Client: The target is a BON domain-containing protein from Actinomycetota.

Target sequence: MKGGGPAERGQPDHYLVQHVREALAADPRVGELHVEVTMAGDRVFITGAVPSEERRTVIAAVVEELLPDHEVSNHVTVEPISGVPEVEQLG

Starting nanobody, numbered sequentially along the chain: QVQLQESGGGLVQAGGSLRLSCAASGRTSIVYGMGWFRQAPGKEREFVAAIGFVLGRTNYADSVKGRFTISRDNAKNTVYLQMNSLKPEDTAVYYCAAGPSFKNPGSFDYWGQGTQVTVSS

The two are predicted to dock like this:
């Protein structure tokens, strides 16, 4: 089989997406979040909803370290949990 | 807020070594990268080294590769910069920085006050 083998169009993306999903699930600061990861070429897209801007930022940081050769597009939205608003540390 | 406390600076002869430490405290759950920058008098602050908290990937400025090593204490939010084979050109104030990413200098939102490193010839 030649160097690439019979790769379906999404085969490299499939393995990378699974790797990213597993890493996000295993990170104790992220682990219980339900976000979606998709890829197109050298770009990776993150979508979903999380309760705080902190979580939105952390998810992108995790993906960025895992995929240093991809451009990360963070489309995760912030939807605060009822009665628990997002809070910035003010010093 | 994240507070950063640097230590380990001082005066050393060329060819010598120093180890800088930076401890992060406060809301460290948002810290996924830490690094070191330096600024000599009359120069712009320049990147030295950074380490990511997910995989431990490291990044170094070309001018320090092979001489400096950044590392992290797994149990603490503390990073170290081991500086070997020091040169007079390494003389600067060294700043610890922290943020969500180790690759993008603009993502470091928190900074220490700096520690002076002076390398005499």

Consultant: All structures and outcomes here come from a structure prediction model, and none has been verified by experiment.

Client: The first mutant changes the binder's Y to H at position 32, in CDR1, and F to Y at position 102, in CDR3. Y32 hydrogen-bonds to target D27 and touches R29, V58 and V62, while F102 rests against target E65. What happens?

Consultant: Predicted affinity is higher, and this mutant becomes the incumbent. The pose shifts: H32 hydrogen-bonds to target T57 and the V58 backbone and touches A61, while Y102 stays against E65. Binder V31 loses its backbone bond to target R29, but binder R72 also moves away from that arginine. Relieving this repulsion may help, though neither mutation can be credited alone.

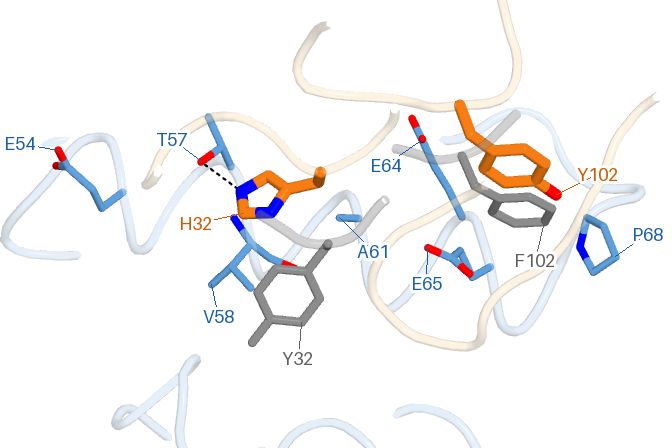
Y to H at 32 and F to Y at 102 near target T57, V58 and E65, with old side chains gray, new ones orange and target residues blue. Only one of the repeated predictions is pictured each time, with dashes for its possible hydrogen bonds; the text goes by what most predictions agree on, which may be fewer bonds.

Client: In CDR2, what about G to D at position 52 and R to N at position 57? G52 only grazes target E65; R57 lies against target E65 and P68 and bonds with the E65 backbone.

Consultant: The pair is computed to be strongly unfavorable. The model cannot place the binder reliably, so the cause is a guess, but aspartate at 52 would bring bulk and negative charge close to a target glutamate.

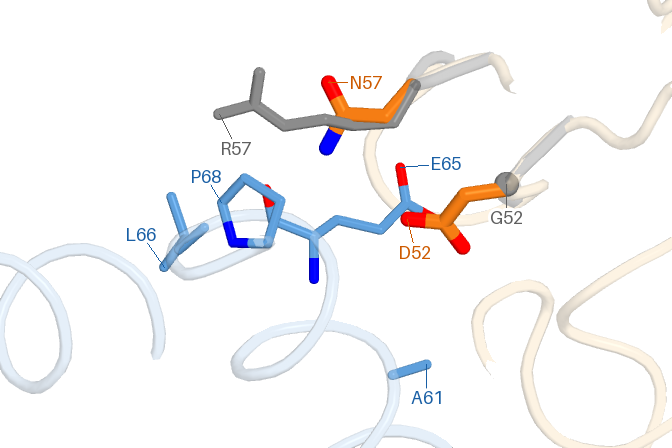
G to D at 52 and R to N at 57, overlaid on the incumbent's pose near target E65 and P68.

Client: Take H to L at position 32 and K to W at position 103. H32 sits against target helix residues T57, V58 and A61, and K103 hydrogen-bonds to the target backbone at P68 and H70.

Consultant: Predicted affinity is far lower, with no dependable docking. Leucine cannot make histidine's side-chain hydrogen bonds, and tryptophan is a bulky substitute for a flexible amine. Either could be responsible.

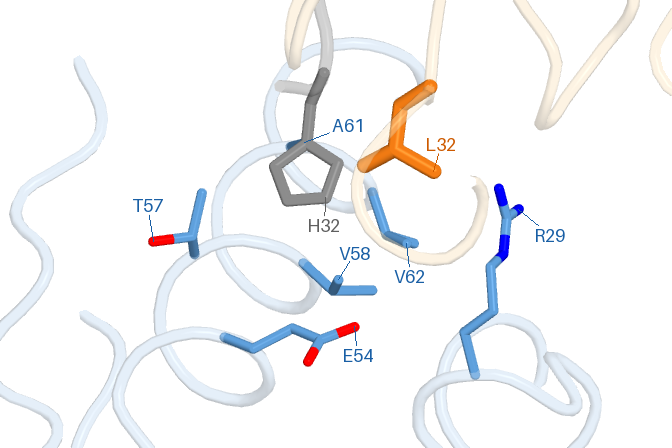
H to L at 32 beside target T57, V58 and A61.

Client: And V to R at position 54 with L to Y at position 55? V54 touches target A61, V62 and E65, L55 touches target E65 and L66, and both bond to E65 through the backbone.

Consultant: That is computed to be very unfavorable, and the binding geometry becomes uncertain. Arginine may be poorly suited to a largely nonpolar patch near target R29. This pair cannot tell us about the tyrosine separately.

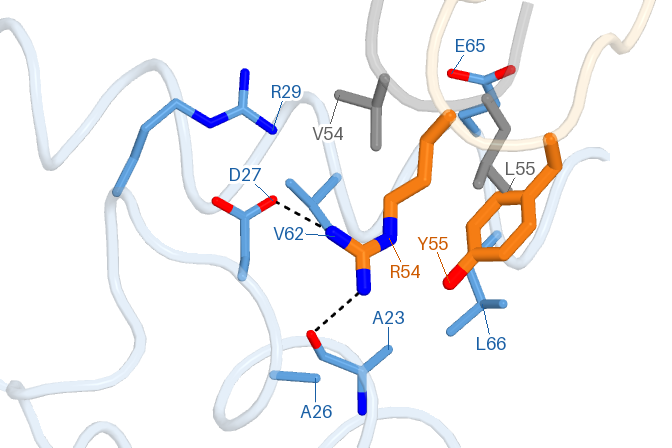
V to R at 54 and L to Y at 55 near target R29, V62 and L66.

Client: Suppose we change F to R at position 53 and Y to V at position 102. F53 makes a backbone hydrogen bond to target E65, and Y102 leans on the same residue.

Consultant: Much lower affinity is predicted, without a trustworthy complex. Valine would cover less of target E65 than a ring does, and arginine might be repelled by target R29.

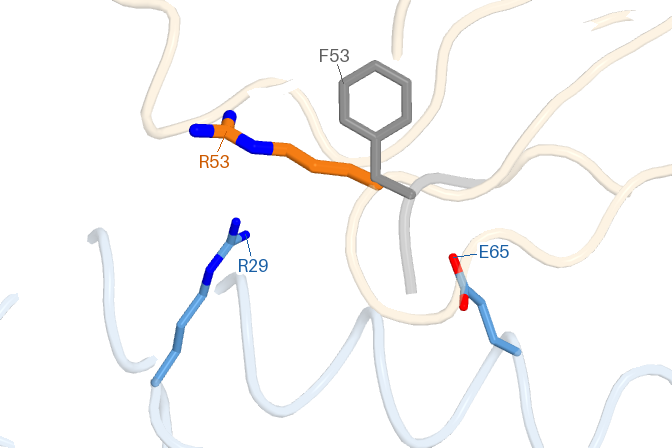
F to R at 53 with target R29 and E65.

Client: How does L to P at position 55 fare with Y to D at position 102? Both old side chains touch target E65; L55 also contacts L66 and has its backbone bond to E65.

Consultant: The combination is computed to be highly unfavorable and yields no convincing placement. Proline lacks a backbone NH and could disrupt the loop's hydrogen bonding, while aspartate would face a like charge on target E65.

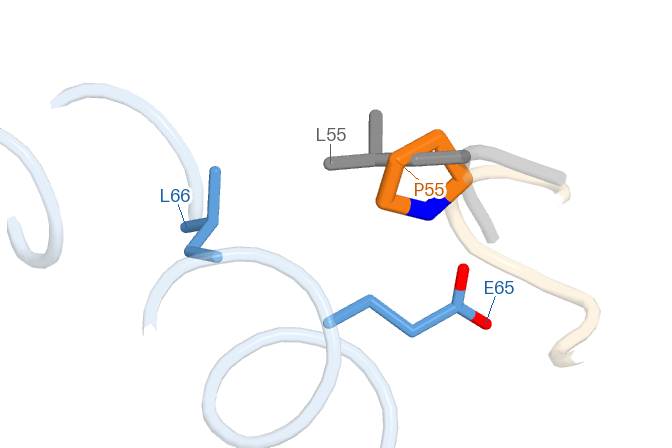
L to P at 55, overlaid on the incumbent's pose near target E65 and L66.

Client: What of F to L at position 53 and R to A at position 57? Both have backbone bonds to target E65, and R57 also reaches target P68 and the E65 backbone.

Consultant: This mutant has higher predicted affinity and takes over as the incumbent. L53 and A57 keep their backbone bonds, although A57 no longer reaches target P68. Binder K103 now lies against P68, and binder V54 shifts its contact to target V58. The main chain seems to do the essential work at 53 and 57, so smaller side chains suffice.

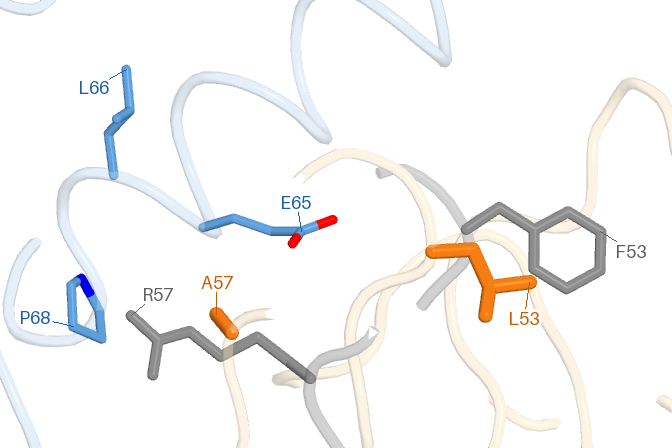
F to L at 53 and R to A at 57 near target E65 and P68.

Client: Consider L to W at position 53 and V to I at position 54. Each has a backbone bond to target E65, and V54 touches target V58.

Consultant: Predicted affinity is lower. Both bonds survive, and I54 contacts target A61, V62 and E65 in place of V58. The contacts do not explain the decline, though tryptophan's bulk may be hard to accommodate.

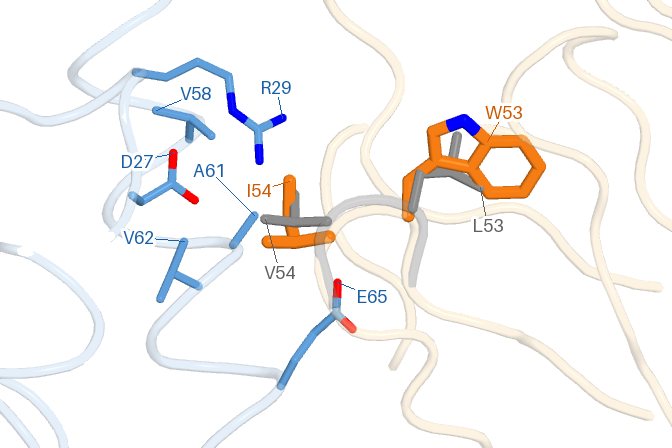
L to W at 53 and V to I at 54 near target V58, A61, V62 and E65.

Client: What about L to Y at position 53 and L to N at position 55? Both bond to target E65 through the backbone, and L55 nestles against target V62, E65 and L66.

Consultant: These mutations are computed to be strongly unfavorable, leaving the pose unresolved. Small, polar asparagine probably covers target V62 and L66 poorly, but the tyrosine may contribute too.

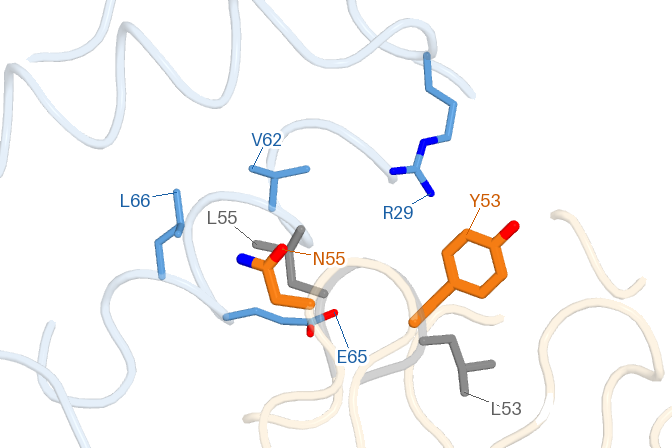
L to Y at 53 and L to N at 55, overlaid on the incumbent's pose near target V62 and L66.

Client: Now V to Y at position 54 and K to L at position 103. V54 touches target V58; K103 touches target E64 and P68 and hydrogen-bonds to the H70 backbone.

Consultant: Predicted affinity is essentially unchanged, so the incumbent stays. Y54 spreads across target R29, V58, A61 and V62. L103 keeps its contacts with target E64 and P68 but loses the hydrogen bond. A gain and a loss may cancel, or both mutations may be neutral.

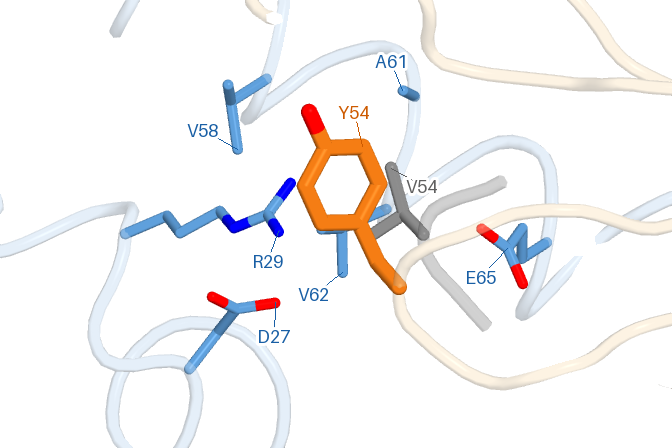
V to Y at 54 among target R29, V58, A61 and V62.

Client: And V to L at position 54 with L to Y at position 55? V54 meets target V58, and L55 meets target V62, E65 and L66.

Consultant: The pair is computed to be favorable, giving a new incumbent. L54 covers target R29, V58, A61 and V62. Y55 retains leucine's contacts and adds a hydrogen bond to target D27, although binder H32 loses its bond to target T57. Fuller coverage of the nonpolar patch plus a polar anchor probably helps. Since Y55 also appeared alongside R54, arginine now looks the likelier cause of that earlier loss.

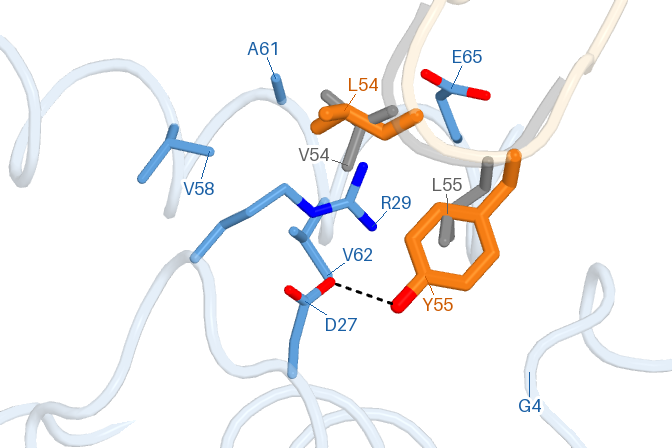
V to L at 54 and L to Y at 55 near target D27, R29, V58 and V62.

Client: What follows from G to K at position 52 and A to N at position 57? G52 just brushes target E65, while A57 rests against it and makes a backbone bond.

Consultant: Predicted affinity drops steeply, and no reliable pose emerges. Both charges have now fared badly at 52, suggesting a lack of room. However, each came with N57, which could equally be the problem.

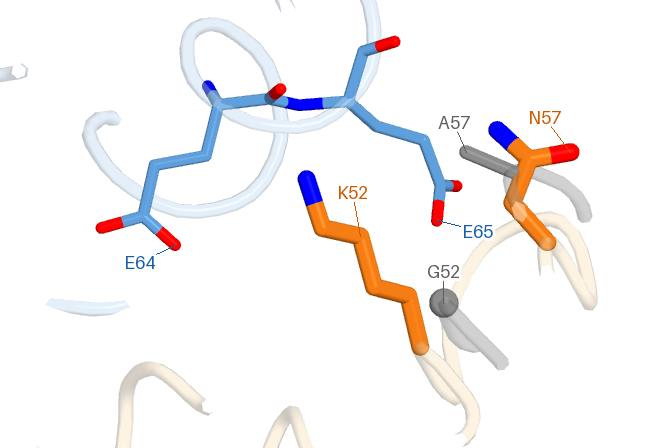
G to K at 52 and A to N at 57 beside target E64 and E65.

Client: Take H to T at position 32 and Y to W at position 55. H32 contacts target T57, V58 and A61; Y55 bonds to target D27 and E65 and lies against V62 and L66.

Consultant: Far lower affinity is predicted, with the binder's position in doubt. Tryptophan is wider than tyrosine and lacks its hydroxyl, while threonine may be too short to reach the target helix.

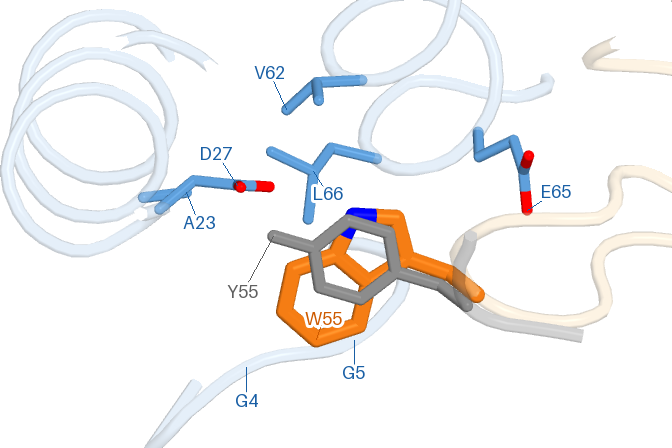
Y to W at 55 near target D27, V62 and L66.

Client: How about A to M at position 57 and Y to K at position 102? A57 touches and bonds to target E65, and Y102 lies across target E64 and E65.

Consultant: This mutant is computed to be unfavorable. M57 keeps alanine's contacts, but K102 hardly reaches target E65. Binder L53 loses its backbone bond to E65, and binder K103 its bond to the target P68 backbone. The glutamates seem better served by a ring than by an opposite charge, though methionine's role is not isolated.

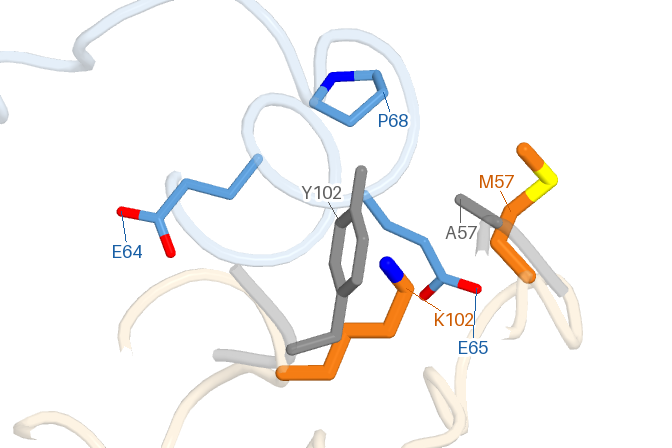
A to M at 57 and Y to K at 102 near target E64, E65 and P68.

Client: Suppose we make I to S at position 30 and G to D at position 56. I30, in CDR1, touches target E54, and G56 has a backbone bond to target E65.

Consultant: Predicted affinity is higher, and both mutations join the incumbent. S30 has no lasting target contact, binder R27 loses its salt bridge to target E54, and D56 keeps the backbone bond. These contacts do not account for the gain, but they suggest that target E54 is dispensable.

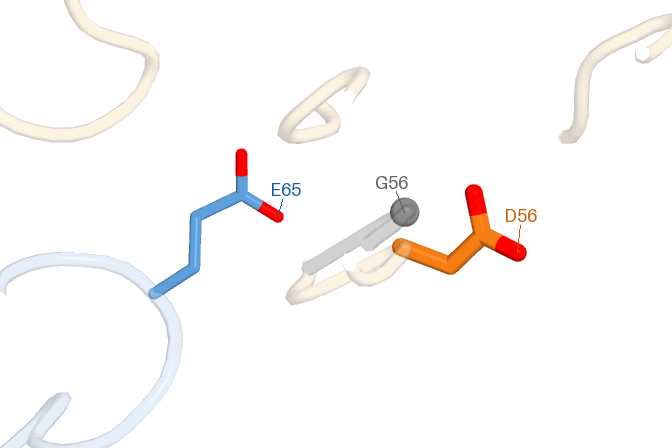
G to D at 56 beside target E65.

Client: What about H to K at position 32 and G to K at position 52? H32 rests against target V58 and A61, and G52 makes only glancing contact with target E65.

Consultant: They are computed to be very unfavorable, with no credible docking. Lysine suits the nonpolar contacts at 32 poorly. A side chain at 52 also accompanies another large loss, now without N57, which fits crowding without proving it.

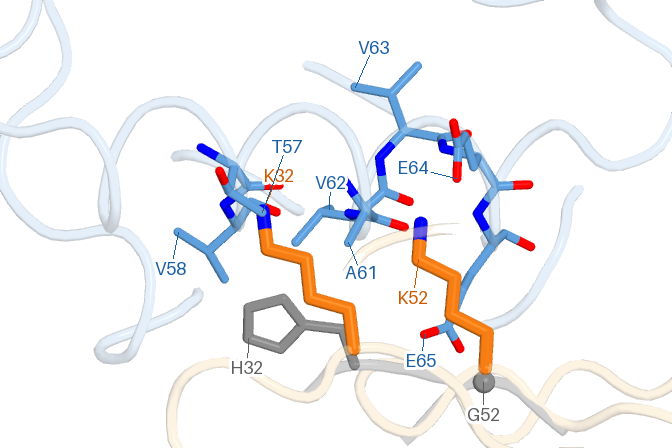
H to K at 32 and G to K at 52, overlaid on the incumbent's pose near target V58, A61 and E65.

Client: And L to G at position 54 with Y to F at position 55? L54 covers target R29, V58, A61 and V62. Y55 touches target G4, V62, E65 and L66 and hydrogen-bonds to D27.

Consultant: Predicted affinity is much lower, and the model finds no dependable arrangement. Glycine removes the side chain covering the patch, and phenylalanine loses the hydroxyl. Since the binder docked with leucine at 55, glycine is the stronger suspect.

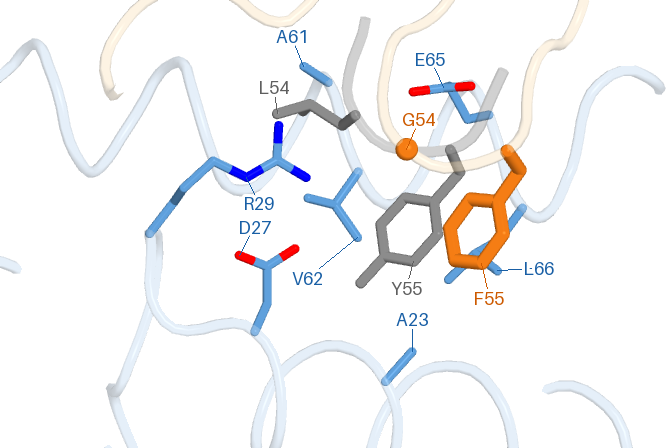
L to G at 54 and Y to F at 55 near target D27, R29, A61 and V62.

Client: Consider Y to R at position 55 and K to H at position 103. Y55 spans target G4, D27, V62, E65 and L66, and K103 hydrogen-bonds to the target backbone at L67, P68 and H70.

Consultant: The mutant is computed to be strongly unfavorable. R55 stays against target E65 and L66 but loses G4, V62 and the D27 bond. H103 bonds only to the target P68 backbone. Weakening both anchors probably explains the drop.

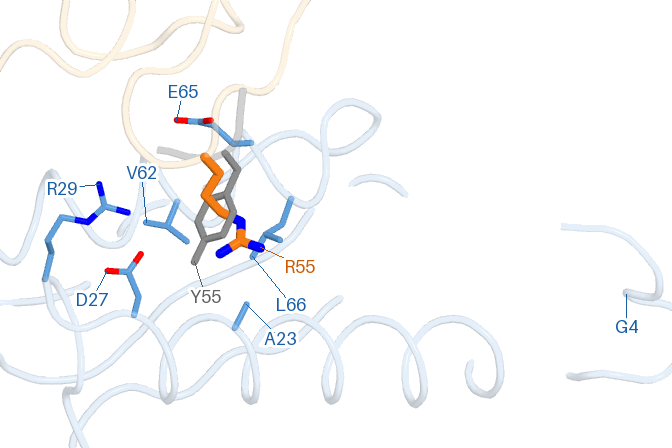
Y to R at 55 near target G4, D27, V62 and L66.

Client: Which design is best overall, and what does this target want?

Consultant: The best is the incumbent carrying S30, H32, L53, L54, Y55, D56, A57 and Y102. Its predicted affinity is far higher than the starting design's, with moderate confidence in the interface.

Final sequence: QVQLQESGGGLVQAGGSLRLSCAASGRTSSVHGMGWFRQAPGKEREFVAAIGLLYDATNYADSVKGRFTISRDNAKNTVYLQMNSLKPEDTAVYYCAAGPSYKNPGSFDYWGQGTQVTVSS

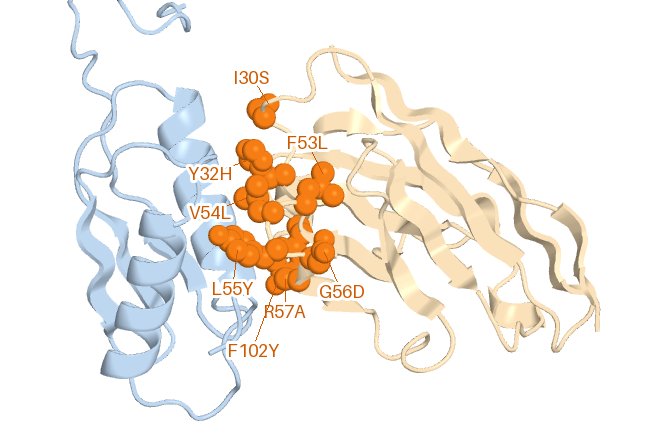
The whole final complex, with the target pale blue, the binder pale orange and side chains that differ from the start as orange spheres.

Consultant: The predictions favor a CDR2 whose backbone, from 53 through 57, grips target E65, with modest side chains at 53 and 57 and glycine kept at 52. At binder position 54 they favor a hydrophobic residue such as leucine over target V58, A61 and V62, and at 55 a tyrosine that covers target V62 and L66 while bonding to D27. On either side, binder H32 meets the target helix, an aromatic ring at 102 lies across target E64 and E65, and binder K103 bonds to the target backbone around P68.

They disfavor side chains at 52, arginine or glycine at 54, proline, asparagine, arginine or tryptophan at 55, and small or charged residues at 102. Because every mutation came in a pair, these individual preferences remain inferences.